# Side-chain replacements in a nanobody directed at a nuclease-domain protein

An arginine on a helix, with leucines and a methionine nearby, marks the site considered here. It offers a binder a positive charge, a long aliphatic stem and a backbone available for hydrogen bonding. The target is a Phage-Barnase-EndoU-ColicinE5/D-RelE like nuclease 3 domain-containing protein from Eubacteriales, possibly represented by a single domain, and the binder is a nanobody (VHH).

Target sequence: MKTLNPNWNDLKKIAATRVPELLYQTEYSFVGLIDLNHHTISRCRLDAKSGEDFLTSTDSYERICELMKRLHIPPVDYDYFDSHNPLTKVKHALDTHGNYSYTLHHVKNNKEQIVRYNFVYFDKEQQLVLSTIQDISYLAYQDFVTGDLNRIGF

Starting nanobody: QVQLVESGGGSVQAGGSLRLSCAASGSISSFDVMGWYRQAPGKQRELVAAILINGGLMYADFVKGRFTISRDNAKNTVYLQMNSLKPEDTAVYYCKAEKLNWFSPLPDPDYWGQGTQVTVSS

Predicted structure:
Amino acid sequence: MKTLNPNWNDLKKIAATRVPELLYQTEYSFVGLIDLNHHTISRCRLDAKSGEDFLTSTDSYERICELMKRLHIPPVDYDYFDSHNPLTKVKHALDTHGNYSYTLHHVKNNKEQIVRYNFVYFDKEQQLVLSTIQDISYLAYQDFVTGDLNRIGF
Amino acid sequence: QVQLVESGGGSVQAGGSLRLSCAASGSISSFDVMGWYRQAPGKQRELVAAILINGGLMYADFVKGRFTISRDNAKNTVYLQMNSLKPEDTAVYYCKAEKLNWFSPLPDPDYWGQGTQVTVSS
């Protein structure tokens, strides 16, 4: 397991307060906190009763990306995912544009969905990034019907 | 809710073989990843081998073809066949079962076995 942030206990308390404020009106299939310095990703448990339980399931960012790729991403999209997921790419995009997102297909239980990965700094000084994943499949259908689709599905 | 019980550890001379078993109290086909980890005295716990629900295999570099992970879904058991054992393989070996419920609002816990000691004498 990768080394945890030395301020982990303080981070848990701050994240429990700040992360829900940042997510107010959006439904997400995943919400996580990335530590760019230690290359970790922690799952945010939005139903936690206290800060002690808010950040769970801390793992290596690269391990989680590799597992997600092998389990959920169609092989035709491996190169696309590999070109977008590295933390160096994420950091560069955040430092340049203030946010970063990309869209690709996931497969779960033999069903295909279109998902959007989003990144924004949670705390730039501490190099902490808020990461979310949204199932946006219905937006592709909605855009097809309403006529405002760019390339949500690519 | 799922218990993992390792067996098959013990003492063996260098060059020998052991087969570790990890029996689950529930269906192992409900986990995305099942794997073996080891921890030697004074070292961090490290991955040895993993088998993914879709059949994919992962091995640590130090395995170098000496170990083979496999599963028997009917027996709810995962195996680690260890051949050509070296004194450096001496460690407690742990079975782990994971669901990557990163797309669910409620995470399931990871499950660990109690560990089984492997000792390789020179």

All structures and effects on binding are computed rather than measured. Residues are numbered sequentially along each chain, without an antibody numbering scheme.

At the outset, the binder's CDR2 lies against that arginine, target Arg70, while CDR3 reaches nonpolar helix residues and hydrogen-bonds to target Arg43. Each variant is made from, and compared with, the best design so far, called the working design.

## 1. Glu98→Trp

Glu98→Trp may render the binder less potent at binding the target than the starting design. In CDR3, Glu98 forms a salt bridge with target Arg63, despite the nearby negative charge of target Asp59. Tryptophan cannot keep that ion pair, a plausible cause, although the variant has no reliable pose. Glu98 is retained.

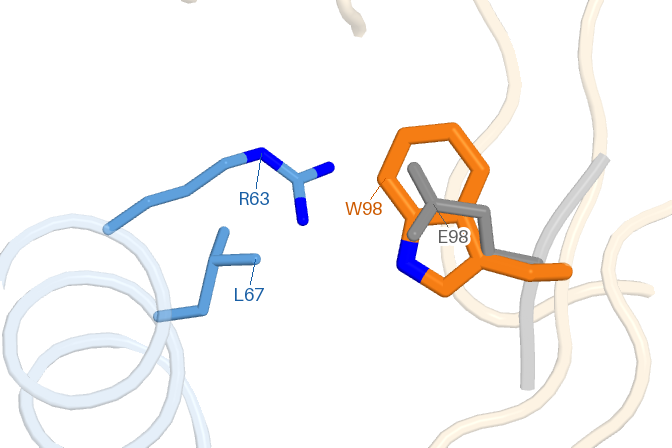
Glu98→Trp laid onto the earlier pose near target Arg63 and Leu67, with the old side chain gray, the new one orange and target residues blue. Throughout, dashed lines are the polar contacts of just the one model drawn; a bond that most other predictions lack is treated as absent in the text.

## 2. Ser104→Gly

Predicted affinity following Ser104→Gly is roughly maintained. This CDR3 position exchanges a backbone hydrogen bond to target Arg43 for one to the backbone of target Tyr28, while binder Phe103 loses its packing against target His72 and His106. Gain and loss may cancel, and the working design is unchanged.

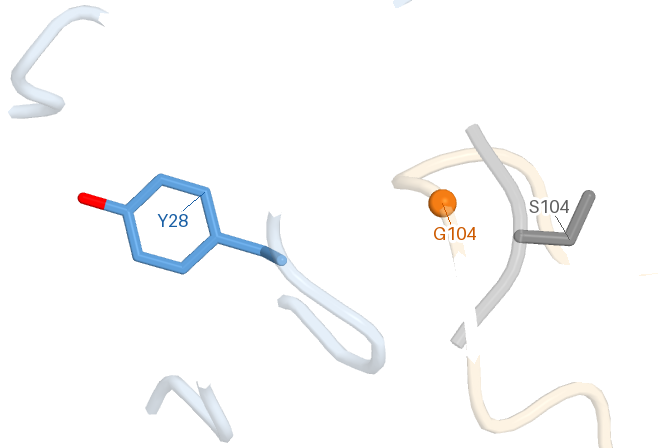
Ser104→Gly near target Tyr28, with the old binder laid onto the new pose.

## 3. Pro107→Lys/Asp108→Pro

With Pro107→Lys/Asp108→Pro, the computed affinity rises. Lys107 keeps the proline's contact with target Arg43 and also reaches target Ser57, while binder Trp102 gains packing against target His72. Position 108 has no lasting contact before or after, though proline could stiffen CDR3. The contributions cannot be separated, and both replacements enter the working design.

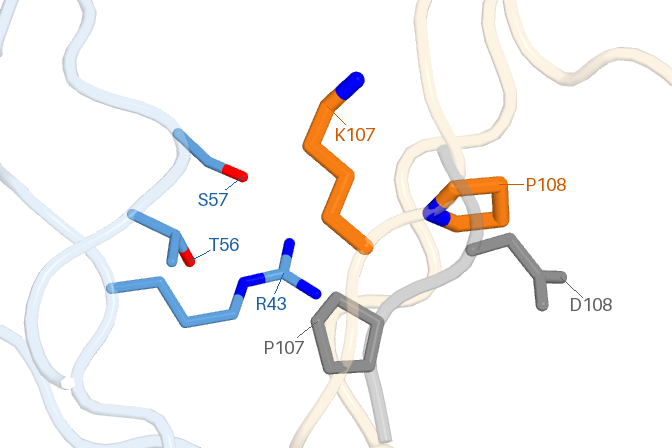
Pro107→Lys/Asp108→Pro with target Arg43, Thr56 and Ser57.

## 4. Leu52→Met/Asn54→Thr

Given Leu52→Met/Asn54→Thr, binding is expected to be greatly diminished. In CDR2, Leu52 rests against target Arg70 and Leu71, and Asn54 hydrogen-bonds to that arginine's backbone. Flexible methionine may fit less snugly, or shorter threonine may miss the bond, but the variant cannot be placed with confidence. Neither replacement is kept.

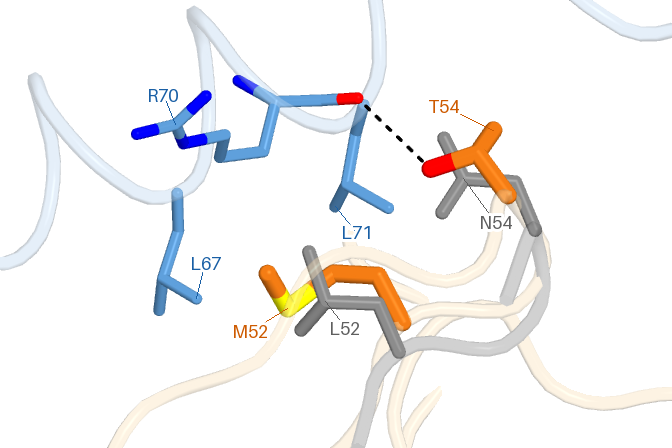
Leu52→Met/Asn54→Thr with target Leu67, Arg70 and Leu71.

## 5. Leu106→Gly

In this binder, Leu106→Gly sharply reduces predicted binding. Leu106, in CDR3, lies against target Arg45. Glycine removes that side chain and frees the backbone, either of which might explain why no dependable complex emerges. The leucine stays.

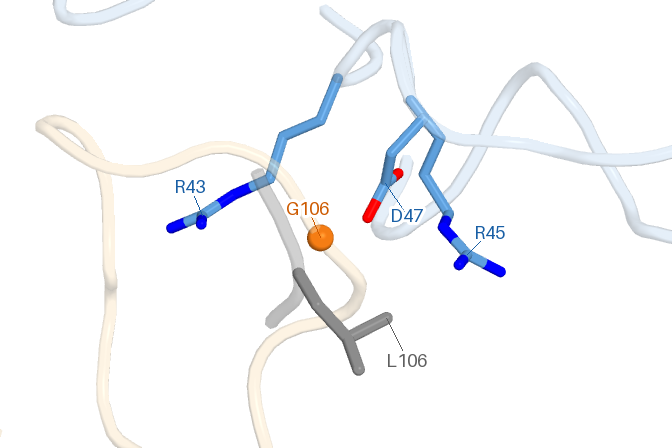
Leu106→Gly with target Arg43, Arg45 and Asp47.

## 6. Leu57→Val/Leu100→His

Leu57→Val/Leu100→His is predicted to make the nanobody a far less potent binder. The backbone of Leu57 in CDR2 hydrogen-bonds to target Arg70; Leu100 in CDR3 does likewise to target Arg43 and also meets target Leu67. The variant's pose is uncertain. Polar histidine may suit a leucine neighbour poorly, or β-branched valine may disturb CDR2. Both are discarded.

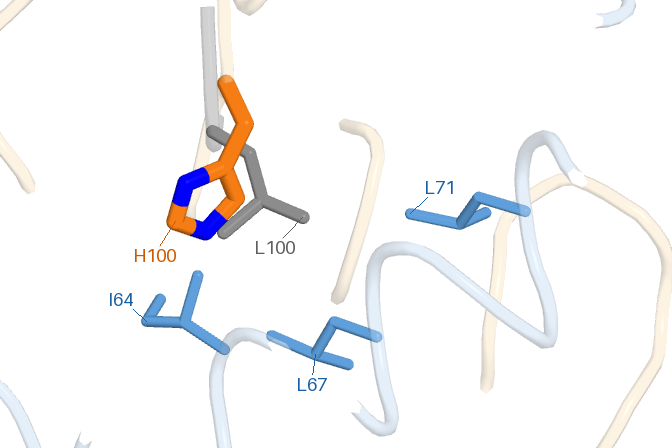
Leu100→His with target Ile64, Leu67 and Leu71.

## 7. Met58→Tyr/Leu106→Tyr

Modelled affinity following Met58→Tyr/Leu106→Tyr decreases steeply. In the working design, Met58 of CDR2 contacts target Leu67 and Arg70, and binder Leu106 contacts target Arg45. Rigid rings may be too bulky at either place, although no trustworthy pose is available to show it. The pair is not adopted.

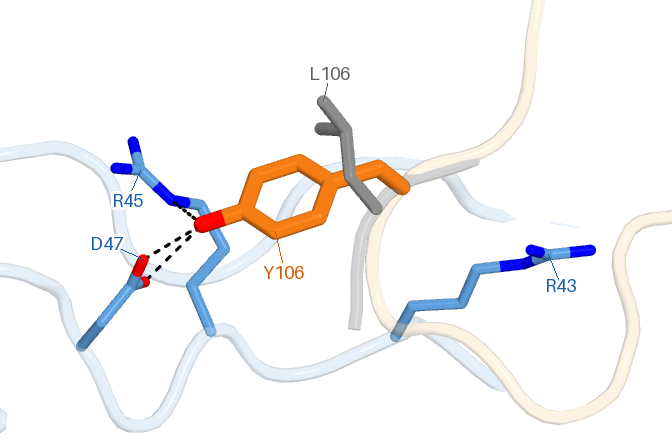
Leu106→Tyr with target Arg43, Arg45 and Asp47.

## 8. Gly56→Tyr/Ser104→Gly

With Gly56→Tyr/Ser104→Gly, predicted affinity rises. Gly56 in CDR2 has no stable partner, whereas Tyr56 both lies against target Arg70 and hydrogen-bonds to it, as a ring bearing a hydroxyl can. Binder Leu57 and Met58 lose their contacts with that arginine, and position 104 gives up a faint touch on target Ser29 and Arg43. Since Ser104→Gly alone is about neutral in the starting design, tyrosine is the likelier source of the gain. Both are carried forward.

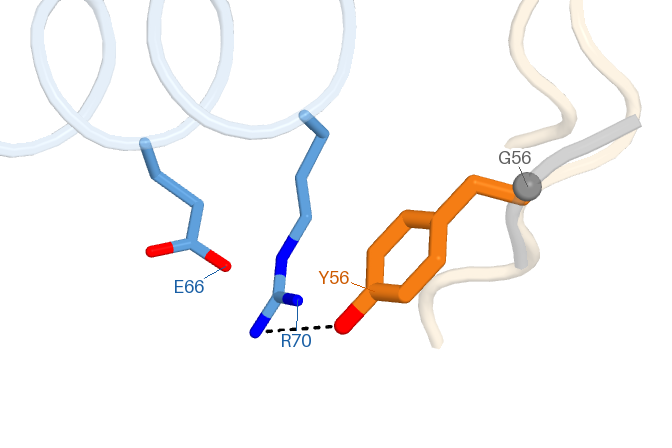
Gly56→Tyr with target Glu66 and Arg70.

## 9. Phe103→His

Given Phe103→His, much weaker binding is expected. Phe103 in CDR3 sits against target Ser29, His72 and Lys108. Histidine is also aromatic, but smaller and more polar, and it yields no convincing pose. The position therefore seems to need a nonpolar ring, and phenylalanine remains.

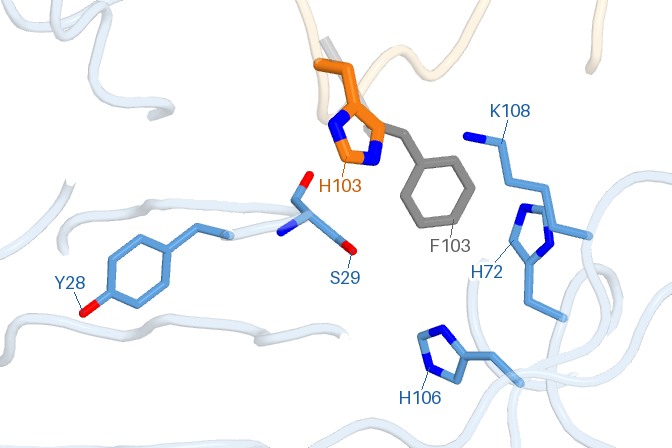
Phe103→His laid onto the earlier pose, with target Tyr28, Ser29, His72, His106 and Lys108.

## 10. Tyr56→Gly/Leu100→Phe

In this binder, Tyr56→Gly/Leu100→Phe greatly reduces computed binding. Gly56 only grazes target Arg70, although binder Leu57 regains its backbone bond there. Phe100 loses the backbone bond to target Arg43 but spreads over target Ile64, Leu67, Met68, Leu71 and His72. Meanwhile binder Trp102 leaves target Leu67, Met68 and His72 for Ile41 and Arg43. The new ring thus appears to displace a neighbour, but the missing tyrosine could equally be responsible. Neither replacement is retained.

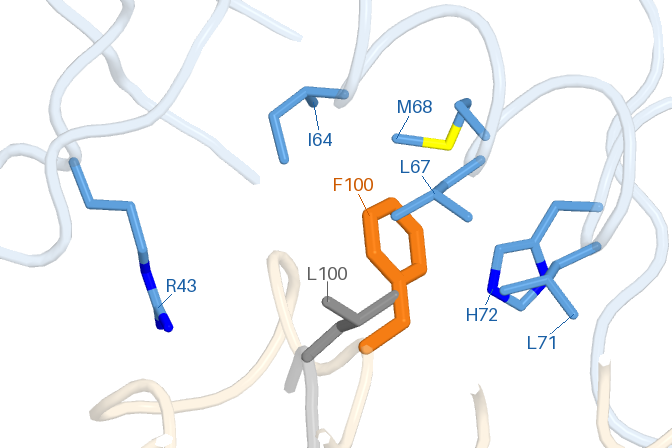
Leu100→Phe with target Arg43, Ile64, Leu67, Met68, Leu71 and His72.

## 11. Trp102→Phe

Trp102→Phe is predicted to render the binder more potent. The smaller CDR3 ring keeps target Ile64, Leu67, Met68 and His72 as partners while giving up target Phe30 and Leu71, and binder Val33 ceases to pack against target Leu67. These losses do not explain the gain; phenylalanine may simply fit the hydrophobic patch with less strain. It joins the working design.

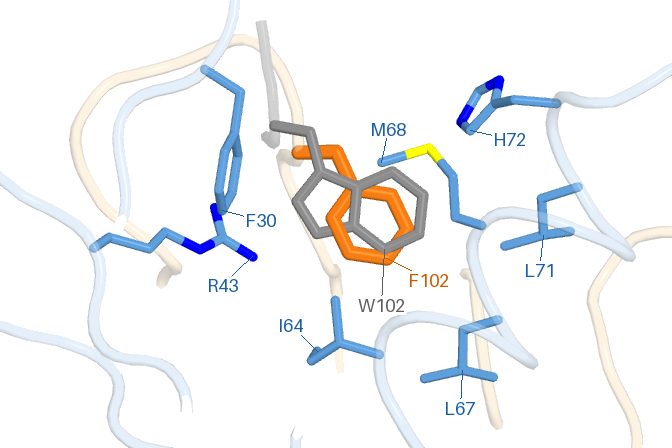
Trp102→Phe with target Phe30, Arg43, Ile64, Leu67, Met68, Leu71 and His72.

## 12. Pro105→Val/Lys107→Arg

Computed affinity following Pro105→Val/Lys107→Arg decreases. In CDR3, Arg107 still meets target Ser57 and adds a salt bridge to target Asp59, but it also approaches the positive target Arg63. Position 105 trades a glancing contact with target Arg45 for similarly light ones with target Arg43 and Asp47. Repulsion, or the loss of proline's rigidity, may outweigh the new ion pair. The variant is set aside.

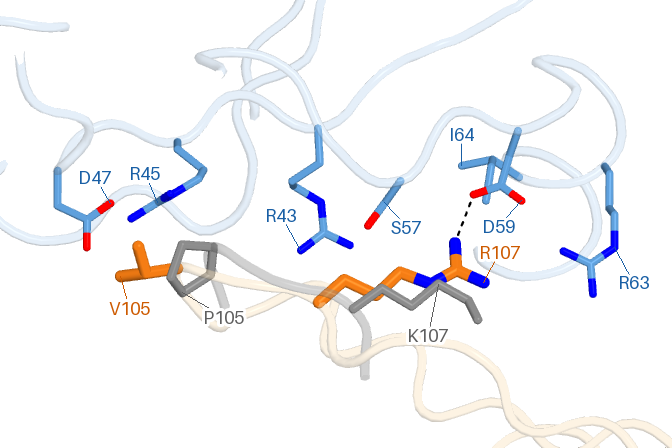
Pro105→Val/Lys107→Arg with target residues including Arg43, Arg45, Asp47, Ser57, Asp59 and Arg63.

## 13. Val33→Trp/Leu52→Asn

With Val33→Trp/Leu52→Asn, predicted affinity falls sharply. Val33 in CDR1 only brushes target Arg63 and Leu67, whereas binder Leu52 now nestles against target Leu67, Arg70 and Leu71. Tryptophan may crowd the interface, and asparagine is a poor chemical match for leucines, but the variant's placement is unresolved. Both are dropped.

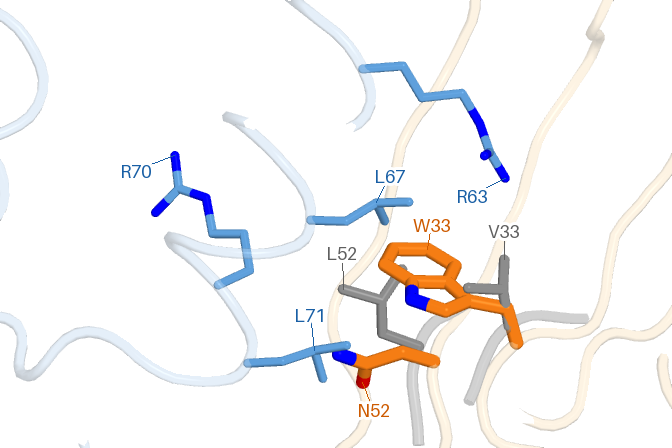
Val33→Trp/Leu52→Asn laid onto the earlier pose, with target Arg63, Leu67, Arg70 and Leu71.

## 14. Leu52→Ile/Tyr56→Ile

Given Leu52→Ile/Tyr56→Ile, the expected binding is greatly diminished. Ile52 holds target Arg70 and Leu71 but loses Leu67. Ile56 scarcely reaches the arginine and lacks tyrosine's hydrogen bond. Hydrophobicity alone appears insufficient without a matching shape, and the working design stands.

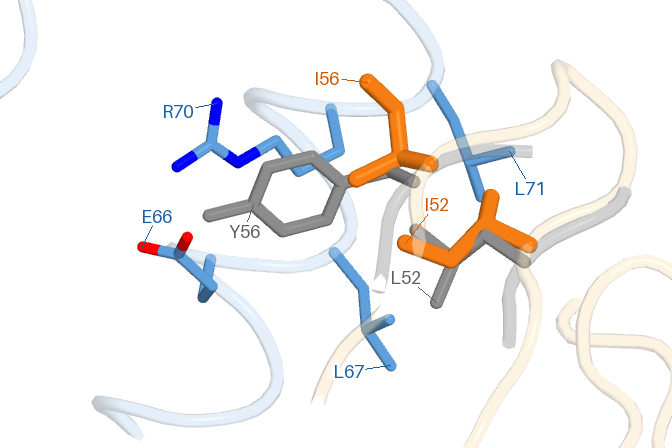
Leu52→Ile/Tyr56→Ile with target Glu66, Leu67, Arg70 and Leu71.

## 15. Leu52→Ala/Asn54→Tyr

In this binder, Leu52→Ala/Asn54→Tyr severely reduces modelled binding. Alanine removes most of the side chain facing target Leu67, Arg70 and Leu71, while tyrosine puts a large ring where asparagine bonds to the arginine's backbone. Either could account for the absence of a credible pose, and neither is kept.

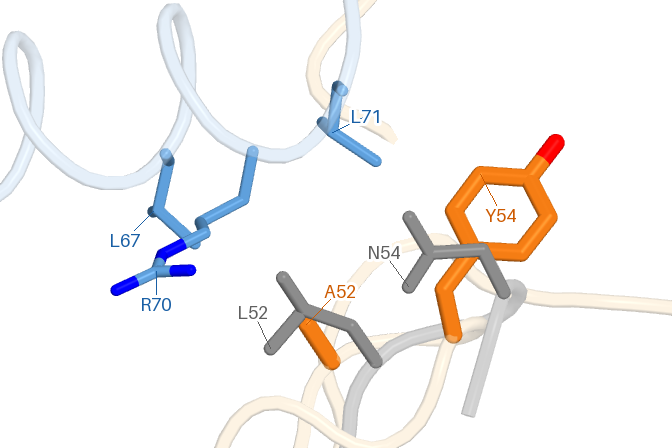
Leu52→Ala/Asn54→Tyr with target Leu67, Arg70 and Leu71.

## 16. Leu52→Ala/Gly104→Glu

Leu52→Ala/Gly104→Glu is expected to leave the binder far less potent. Ala52 retains only target Leu71, and Glu104 finds no steady partner where glycine skims target Arg43. The pose shifts: binder Val33, Asn54 and Tyr56 gain packing against target Leu67, Leu71 and Glu66, respectively. However, binder Tyr56 loses its hydrogen bond to target Arg70, and binder Phe103 leaves target Met68. Leu52 may help seat the nanobody, although the glutamate could also contribute. The variant is not adopted.

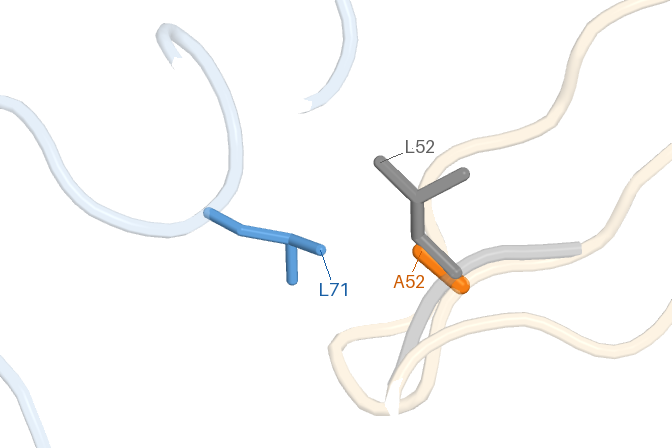
Leu52→Ala near target Leu71, with the old binder laid onto the new pose.

## The resulting design

The best design overall is variant 11, which carries Gly56→Tyr/Trp102→Phe/Ser104→Gly/Pro107→Lys/Asp108→Pro. Its predicted binding is far better than that of the start, and its interface is modelled with confidence.

Final nanobody: QVQLVESGGGSVQAGGSLRLSCAASGSISSFDVMGWYRQAPGKQRELVAAILINGYLMYADFVKGRFTISRDNAKNTVYLQMNSLKPEDTAVYYCKAEKLNFFGPLKPPDYWGQGTQVTVSS

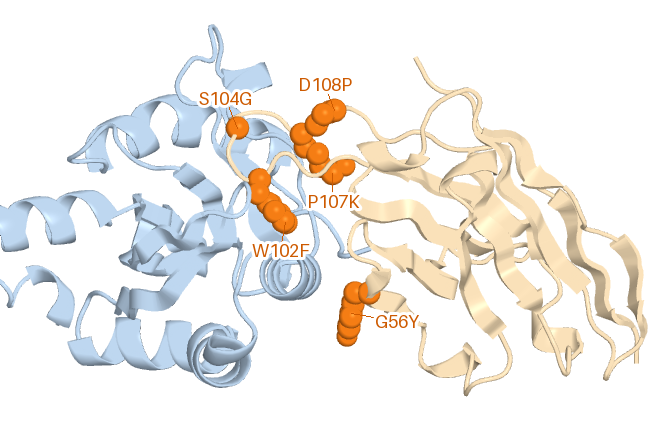
The final complex, with the target pale blue, the binder pale orange and side chains that differ from the start as orange spheres.

## What the target asks of a binder

The predictions favor a CDR2 fitted around target Arg70: leucine at binder position 52 to span it and the neighbouring leucines, asparagine at 54 to bond to its backbone, and tyrosine at 56 to supply both packing and a hydrogen bond.

In CDR3, they favor Leu100 and Phe102 on the hydrophobic helix surface, with Phe103 reaching from target Met68 and His72 to the adjacent strands. Around this core, the backbones of binder Leu100 and Asn101 bond to target Arg43, binder Glu98 pairs with target Arg63, binder Leu106 covers target Arg45 and Thr56, and binder Lys107 meets target Ser57.

Single replacements argue against tryptophan at binder position 98, histidine at 103 and glycine at 106. The case against altering Leu52, Asn54 or Leu100, or placing arginine at 107, is less direct because each was tried only alongside another replacement. Overall, the predictions favor well-fitted, moderately sized nonpolar side chains at the centre of this site, and disfavor added bulk or polarity there.